The target was an ABM domain-containing protein, with this sequence: MIVTVFRSRLNPGAQEEYGPMAKHMSELVQSIAGYISHKGFVAEDGERVTIVEFESEEALREWRIHPDHAKAKRRGIESFFSDYKFQICNVIRERNWTARSRDPASV

Its site centred on the loop from Asn11 to Ala14, with the strand before it and the helix after it. It extended across neighbouring strands to an acidic turn at Glu44 and Asp45.

The starting binder was a nanobody, numbered sequentially along its chain: QVQLQESGGGLVQAGGSLRLSCAASGNTDSIISMGWYRQAPGKERELVASIYSNGRTNYADSVKGRFTISRDNAKNTVYLQMNSLKPEDTAVYYCAALALRGRGTRFFGFGAIDYWGQGTQVTVSS

Folding the sequences together gives this model.
Amino acid sequence: MIVTVFRSRLNPGAQEEYGPMAKHMSELVQSIAGYISHKGFVAEDGERVTIVEFESEEALREWRIHPDHAKAKRRGIESFFSDYKFQICNVIRERNWTARSRDPASV
Amino acid sequence: QVQLQESGGGLVQAGGSLRLSCAASGNTDSIISMGWYRQAPGKERELVASIYSNGRTNYADSVKGRFTISRDNAKNTVYLQMNSLKPEDTAVYYCAALALRGRGTRFFGFGAIDYWGQGTQVTVSS
Repeated sequence: MIVTVFRSRLNPGAQEEYGPMAKHMSELVQSIAGYISHKGFVAEDGERVTIVEFESEEALREWRIHPDHAKAKRRGIESFFSDYKFQICNVIRERNWTARSRDPASV
Repeated sequence: QVQLQESGGGLVQAGGSLRLSCAASGNTDSIISMGWYRQAPGKERELVASIYSNGRTNYADSVKGRFTISRDNAKNTVYLQMNSLKPEDTAVYYCAALALRGRGTRFFGFGAIDYWGQGTQVTVSS
């Protein structure tokens, strides 16, 4: 499983164009064979983090070379972001846990 | 709501200097960055300089070493000191601010909004 971590800061004035483009990319990435999930975060200081999960490096490659995604990345670098950091990670270990309500009748 | 008020534009000879000011008012606690754009006739608006709340700055290559962005946090005012001005710097200069909308997790740009000033003309004569 591959996880990408994209950290960025948006220039002032870029939100109006960035917002719709980011929404379109969010919809597009879901069409990639081997896509698992994605989620974005904005810290209180305005730093953004987008996490995307793929089944394989091949799925990631298909996303990386997708013409619309490549165009969006170029536009972001040229106009939207003051800085960014991109990391591609292999998942070494994963554990999932979900809190469950205690069923009163199960005692 | 944030309002931006620009001042300091005008006519100057090549090699001269101007200092632009942009005062922010309203809900200024939500502002995370401010900056300056410029637009010459028939051209697209371009980012000139920006400053984040943590003091990080960014400059267009065409203005590095000539322009300096700074912020007075107590006054919510951002300044652009423009030195060694060239005719190519002639444009309408716009102040812009990026503000967070609400608290908690937001992503894909839906947790922020831009604010724009009305613009101030800078004209550099040769």

All structures were computed, and every verdict on binding was a prediction from a modelled interface, not a measurement.

In the starting model, binder Tyr37, Ser50, Ala96 and Leu98 surrounded target Pro12, while Phe108 in the binder's CDR3 lay against the target helix. This design was the first reference, the running best on which each round's changes were made and judged.

Round 1 combined M34W, L98Y, L100H and F108M, and was predicted to impair binding. Binder Leu98 had rested against target Leu10, Pro12 and Gln15, and binder Met34 had grazed that proline. Larger aromatic side chains may have crowded the loop, but the variant had no reliable pose from which to read new contacts.

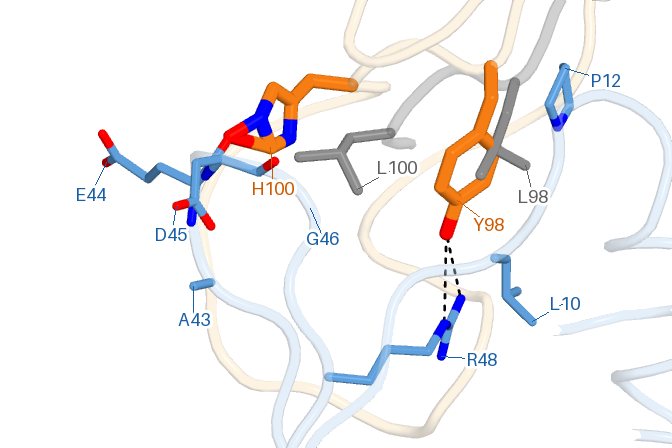
L98Y and L100H near target Leu10, Pro12 and Glu44, with old side chains in gray, new ones in orange and target residues in blue. These views use one predicted model apiece and draw its polar contacts as dashes; only those that persist from model to model count as bonds in the text.

Round 2 introduced Y52L, T105N, F110S and I113M, giving a poorer predicted binder. Binder Tyr52 had packed against target Arg9 and hydrogen-bonded to the backbone of target Leu10, whereas the other changed residues made little or no contact. A leucine side chain cannot form that bond, a plausible cost, although the new pose was uncertain.

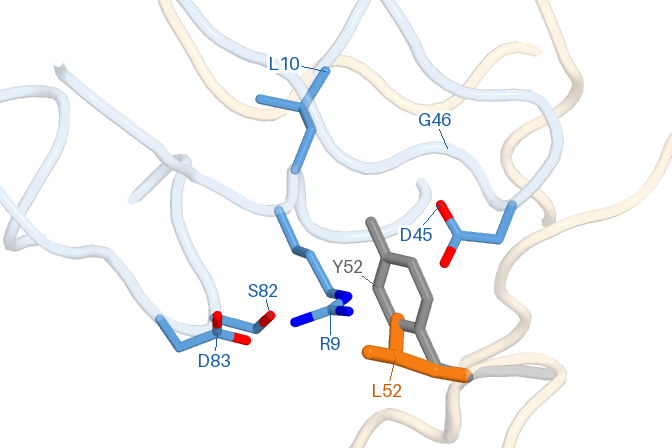
Y52L laid onto the reference pose, beside target Arg9 and Leu10.

In round 3, L98A, G104E, R106L and D114K were together predicted to be damaging. Binder Asp114 had hydrogen-bonded to the target backbone at Gly13, Gln15 and Glu16. The start of a helix generally welcomes hydrogen-bond acceptors, so lysine probably suited it badly, while alanine would have offered less packing against target Pro12. No dependable pose confirmed either idea.

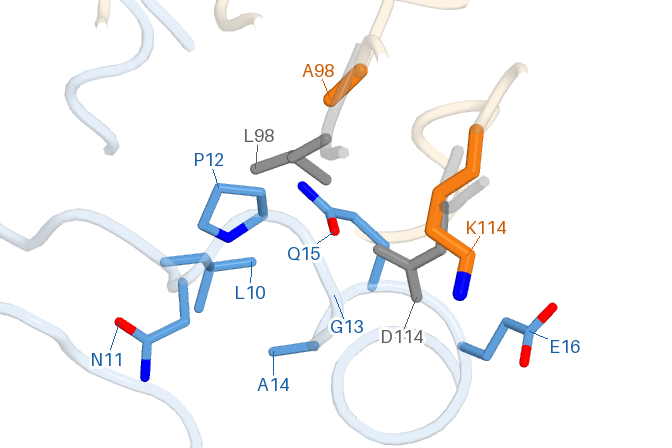
D114K and L98A along the target stretch from Leu10 to Glu16.

Round 4 tried G35L, R106Y and G109L, a set predicted to impair binding. Binder Gly35 had only brushed target Pro12, and the other positions had no steady partners. With the variant's placement unresolved, contacts did not explain the result, though replacing glycines can cost both space and flexibility.

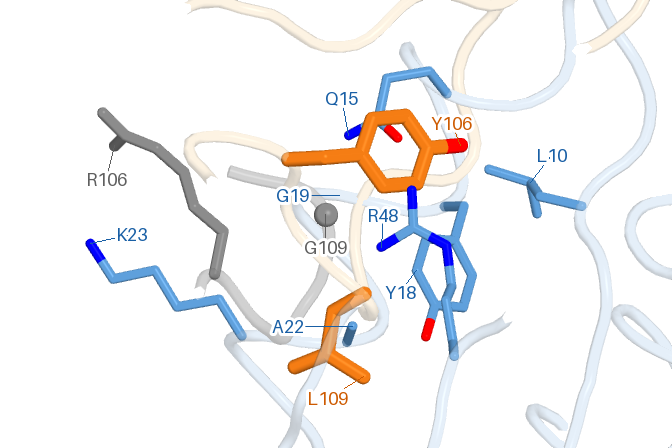
G109L and R106Y overlaid on the reference pose, with target Gln15, Tyr18 and Ala22.

Round 5 paired I32V with D114T and was predicted to improve binding. Binder Val32 kept isoleucine's contact with target Gly46 and added target Asp45. Binder Thr114 stayed against target Gly13 but traded aspartate's hydrogen bonds for bonding to the target's Pro12 backbone. Binder Tyr37 moved its own bond from target Pro12 to Gly13, binder Leu100 settled against target Val42, and binder Leu98 left target Leu10. The interface appeared to have readjusted, with neither change separately creditable. Both entered the new reference.

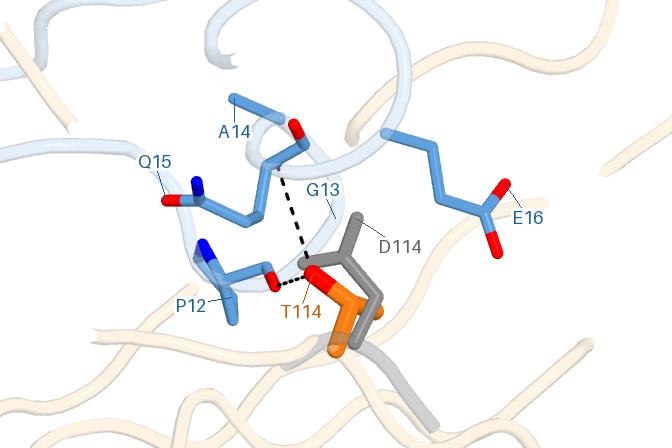
D114T beside target Pro12, Gly13, Gln15 and Glu16.

Round 6, with L100R and F110D, produced a poorer predicted binder. Binder Leu100 had lain against target Val42 and Glu44, and binder Phe110 had skimmed target Gln15, Val42 and Arg48. Each new charge had an opposite charge nearby, yet no convincing pose emerged. The cost of placing charges beside the nonpolar valine may have outweighed any attraction.

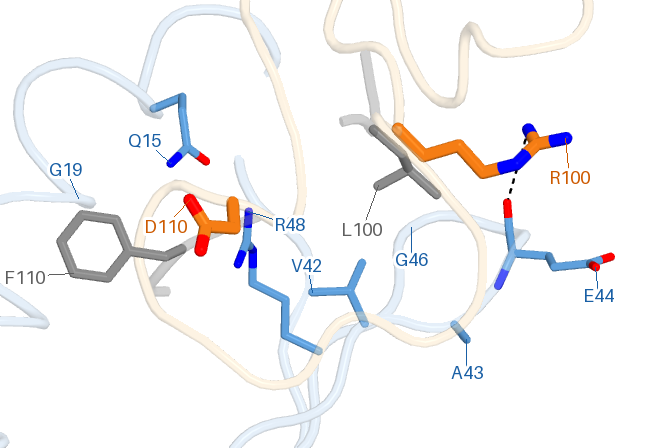
L100R and F110D near target Val42, Glu44 and Arg48.

In round 7, V32I, R106F, I113E and T114E were predicted to impair binding severely. The set undid the binder's valine and replaced the threonine that had bonded to target Pro12. Adjacent glutamates might also have been repelled by target Glu16, although the model could not place them reliably.

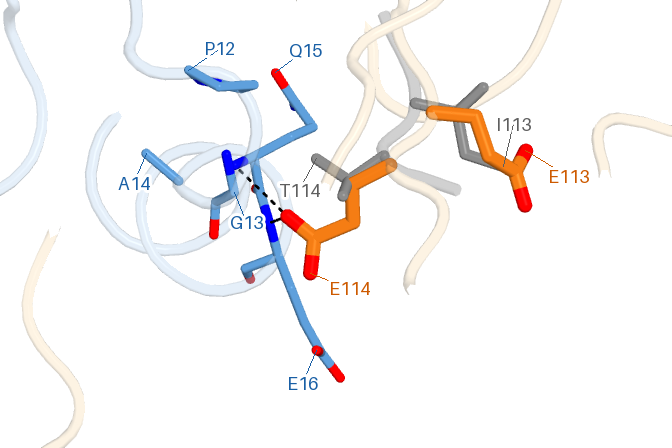
T114E and I113E beside the target segment from Pro12 to Glu16.

Round 8 brought S33D, N58H and L98V, and the result was a far poorer predicted binder. Binder Leu98 had packed against target Pro12, binder Ser33 had lightly touched target Leu10 and Pro12, and binder Asn58 had met target Ser82. The new contacts were undetermined, but shorter packing and a partly buried charge beside the proline were both possible penalties.

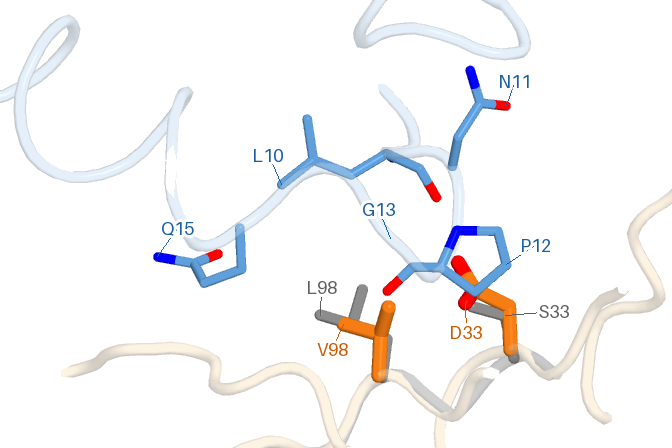
L98V and S33D superimposed on the reference pose, near target Leu10 and Pro12.

The changes in round 9, S33A and S50D, were predicted to be damaging. Binder Ser50 had sat directly against target Pro12. A proline ring offers a carboxylate nothing to replace its lost water, which made aspartate the likelier cause, though no trustworthy pose supported the inference.

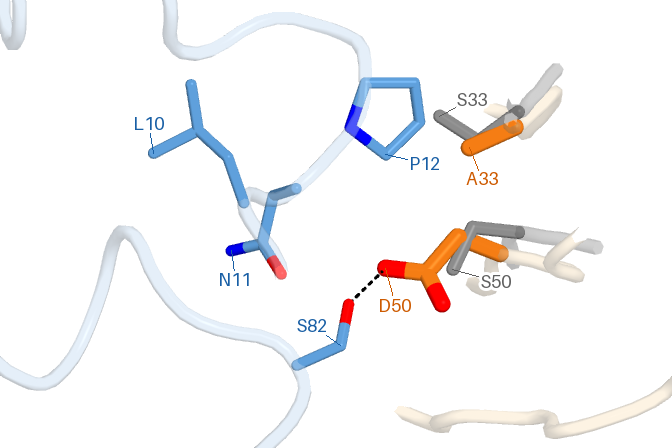
S50D and S33A with target Leu10, Asn11, Pro12 and Ser82.

Round 10 joined R56W to T114A and was predicted to impair binding greatly. Binder Arg56 had formed a salt bridge with target Asp83, despite lying near the like charge of target Arg9. Tryptophan could not keep that bridge, nor could alanine supply threonine's hydroxyl to the target loop. Either loss may have mattered in this poorly defined complex.

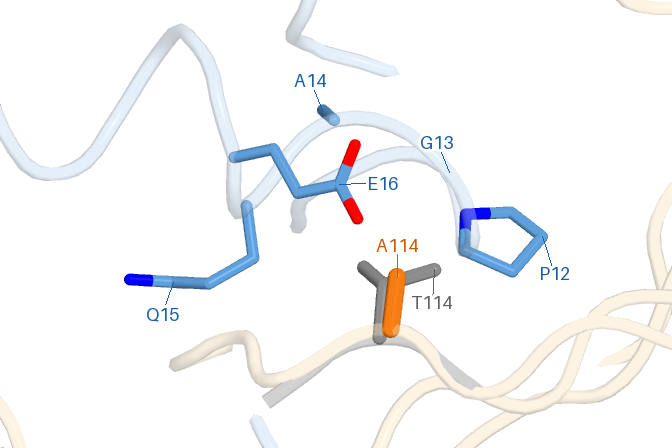
T114A laid onto the reference pose, beside target Pro12 and Gly13.

In round 11, T105S and A112H gave a much poorer predicted binder. Binder Thr105 had made only glancing contact with target Lys39 and Gly40, whereas binder Ala112 had packed against target Gln15. A rigid imidazole ring may have fitted badly in alanine's place, but its position could not be established.

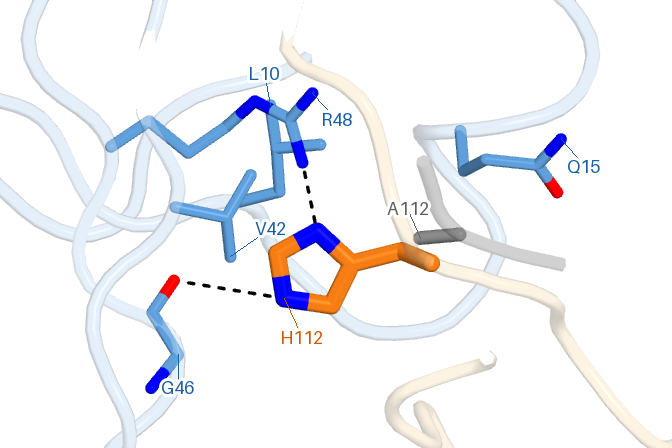
A112H among target Gln15, Val42, Gly46 and Arg48.

Round 12 tested V32K, F108M and A112L, which were predicted to be highly damaging. Binder Phe108 had covered target Ala22, Met25, Ser26, Thr50 and Val52, a patch that flexible methionine may have filled less well. Leucine added nonpolar bulk near target Gln15, and any attraction between the new lysine and target Asp45 evidently did not compensate. The pose was again uncertain.

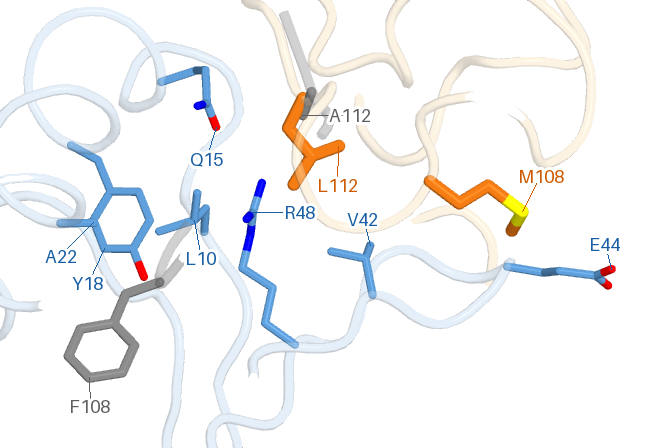
F108M and A112L overlaid on the reference pose, with target Gln15, Ala22 and Val42.

Round 13 combined G35I and F110T, and was predicted to impair binding sharply. Both original binder residues had touched the target only lightly, and the variant found no clear placement. As in round 4, a bulky replacement for binder Gly35 may have left too little room for target Pro12.

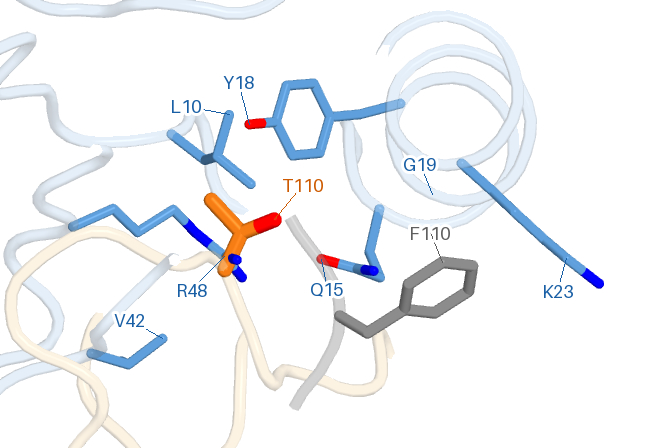
F110T superimposed on the reference pose, near target Gln15, Val42 and Arg48.

In round 14, S33A, R106E, F107Y and F110G yielded a better predicted binder. Binder Gly110 hydrogen-bonded through its backbone to target Arg48, which phenylalanine had merely grazed, perhaps because glycine let the loop approach differently. Binder Phe108 gained target Lys39 and Gly40, while binder Leu100 lost target Val42. Binder Glu106 and Tyr107 had no steady partners, although their predecessors had brushed target His38 and packed against target Ser26, respectively. Binder Ala33 still skimmed target Pro12, and its presence here strengthened the suspicion of S50D in round 9. All four changes were carried forward.

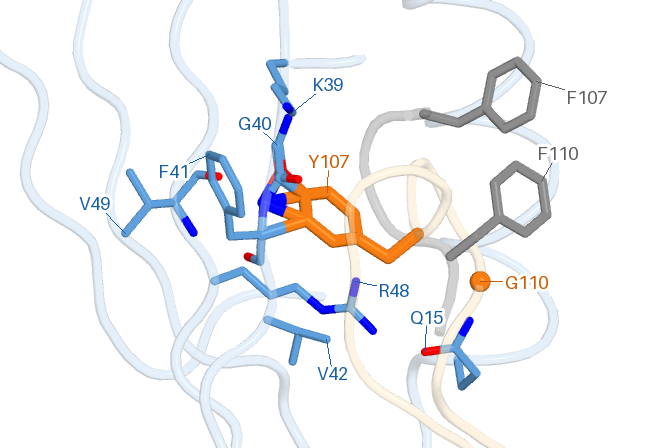
F110G and F107Y with target Lys39, Gly40, Val42 and Arg48.

Round 15 introduced N54D, F108L and A112Q, and was predicted to improve binding. Where alanine had rested against target Gln15, binder Gln112 packed against target Val42 and hydrogen-bonded to target Arg48 and the Gly46 backbone. Its flexible reach and polar tip may explain the contrast with the earlier histidine and leucine, although none was tested alone. Binder Leu108 kept target Ser26, His38 and Thr50 but released Lys39 and Gly40. Binder Asp54, like asparagine, hardly met target Arg9, and binder Trp116 gained a hydrogen bond to target Glu16. This variant became the reference.

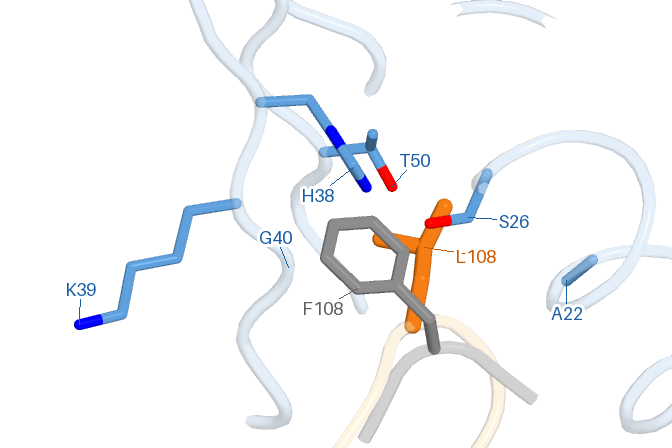
F108L beside target Ser26, His38 and Thr50.

Round 16 paired N58R with L98F and gave a far poorer predicted binder. Binder Leu98 had packed against target Pro12, where phenylalanine may have been too bulky. Binder Asn58 had only brushed target Asn11 and Ser82, but without a reliable pose, a penalty from arginine could not be excluded.

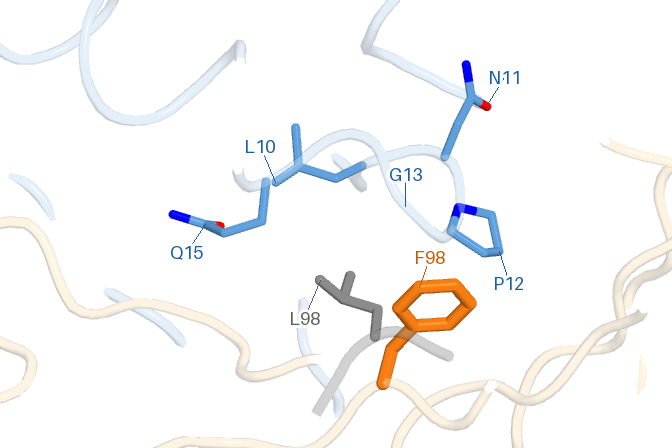
L98F near target Leu10, Pro12 and Gln15.

The best design was therefore that of round 15, a far better predicted binder than the start, with an interface modelled at moderate confidence. It carried I32V, S33A, N54D, R106E, F107Y, F108L, F110G, A112Q and D114T.

Its sequence was: QVQLQESGGGLVQAGGSLRLSCAASGNTDSIVAMGWYRQAPGKERELVASIYSDGRTNYADSVKGRFTISRDNAKNTVYLQMNSLKPEDTAVYYCAALALRGRGTEYLGGGQITYWGQGTQVTVSS

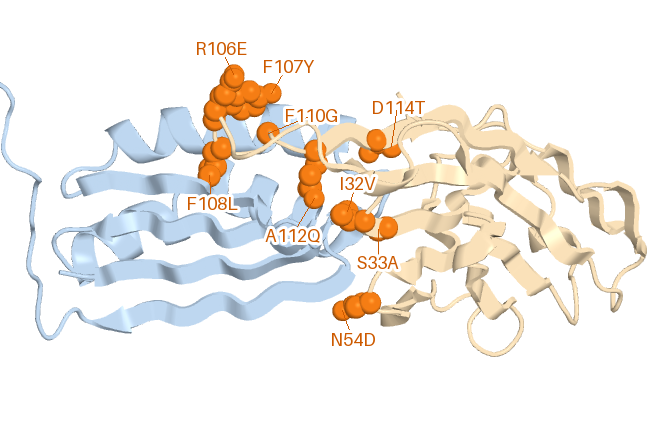
The whole final complex, with the target in pale blue, the binder in pale orange and side chains that differ from the start as orange spheres.

The predictions favored a close, uncharged fit around target Pro12 and Gly13. On the binder, this meant small residues at positions 35, 50 and 96, leucine at 98, and hydroxyls at Tyr37 and Thr114 to bond with the target backbone, flanked by Leu47 and Trp116. To one side, binder Tyr52 bonded to the target's Leu10 backbone and binder Arg56 paired with target Asp83. Elsewhere, the favored binder placed aliphatic residues at 32 and 100 against the acidic turn, and a hydrophobic residue at 108 between helix and sheet. Its Gly110 and Gln112 offered hydrogen bonds to target Arg48.

The predictions disfavored variants that enlarged binder Gly35, replaced Leu98, put charge at binder positions 50 or 100, or removed the polar groups of Tyr52, Arg56 or Thr114. Long charged side chains at binder position 114 also accompanied poorer predicted binding. Because every round changed several residues, each of these preferences remained an inference from combinations.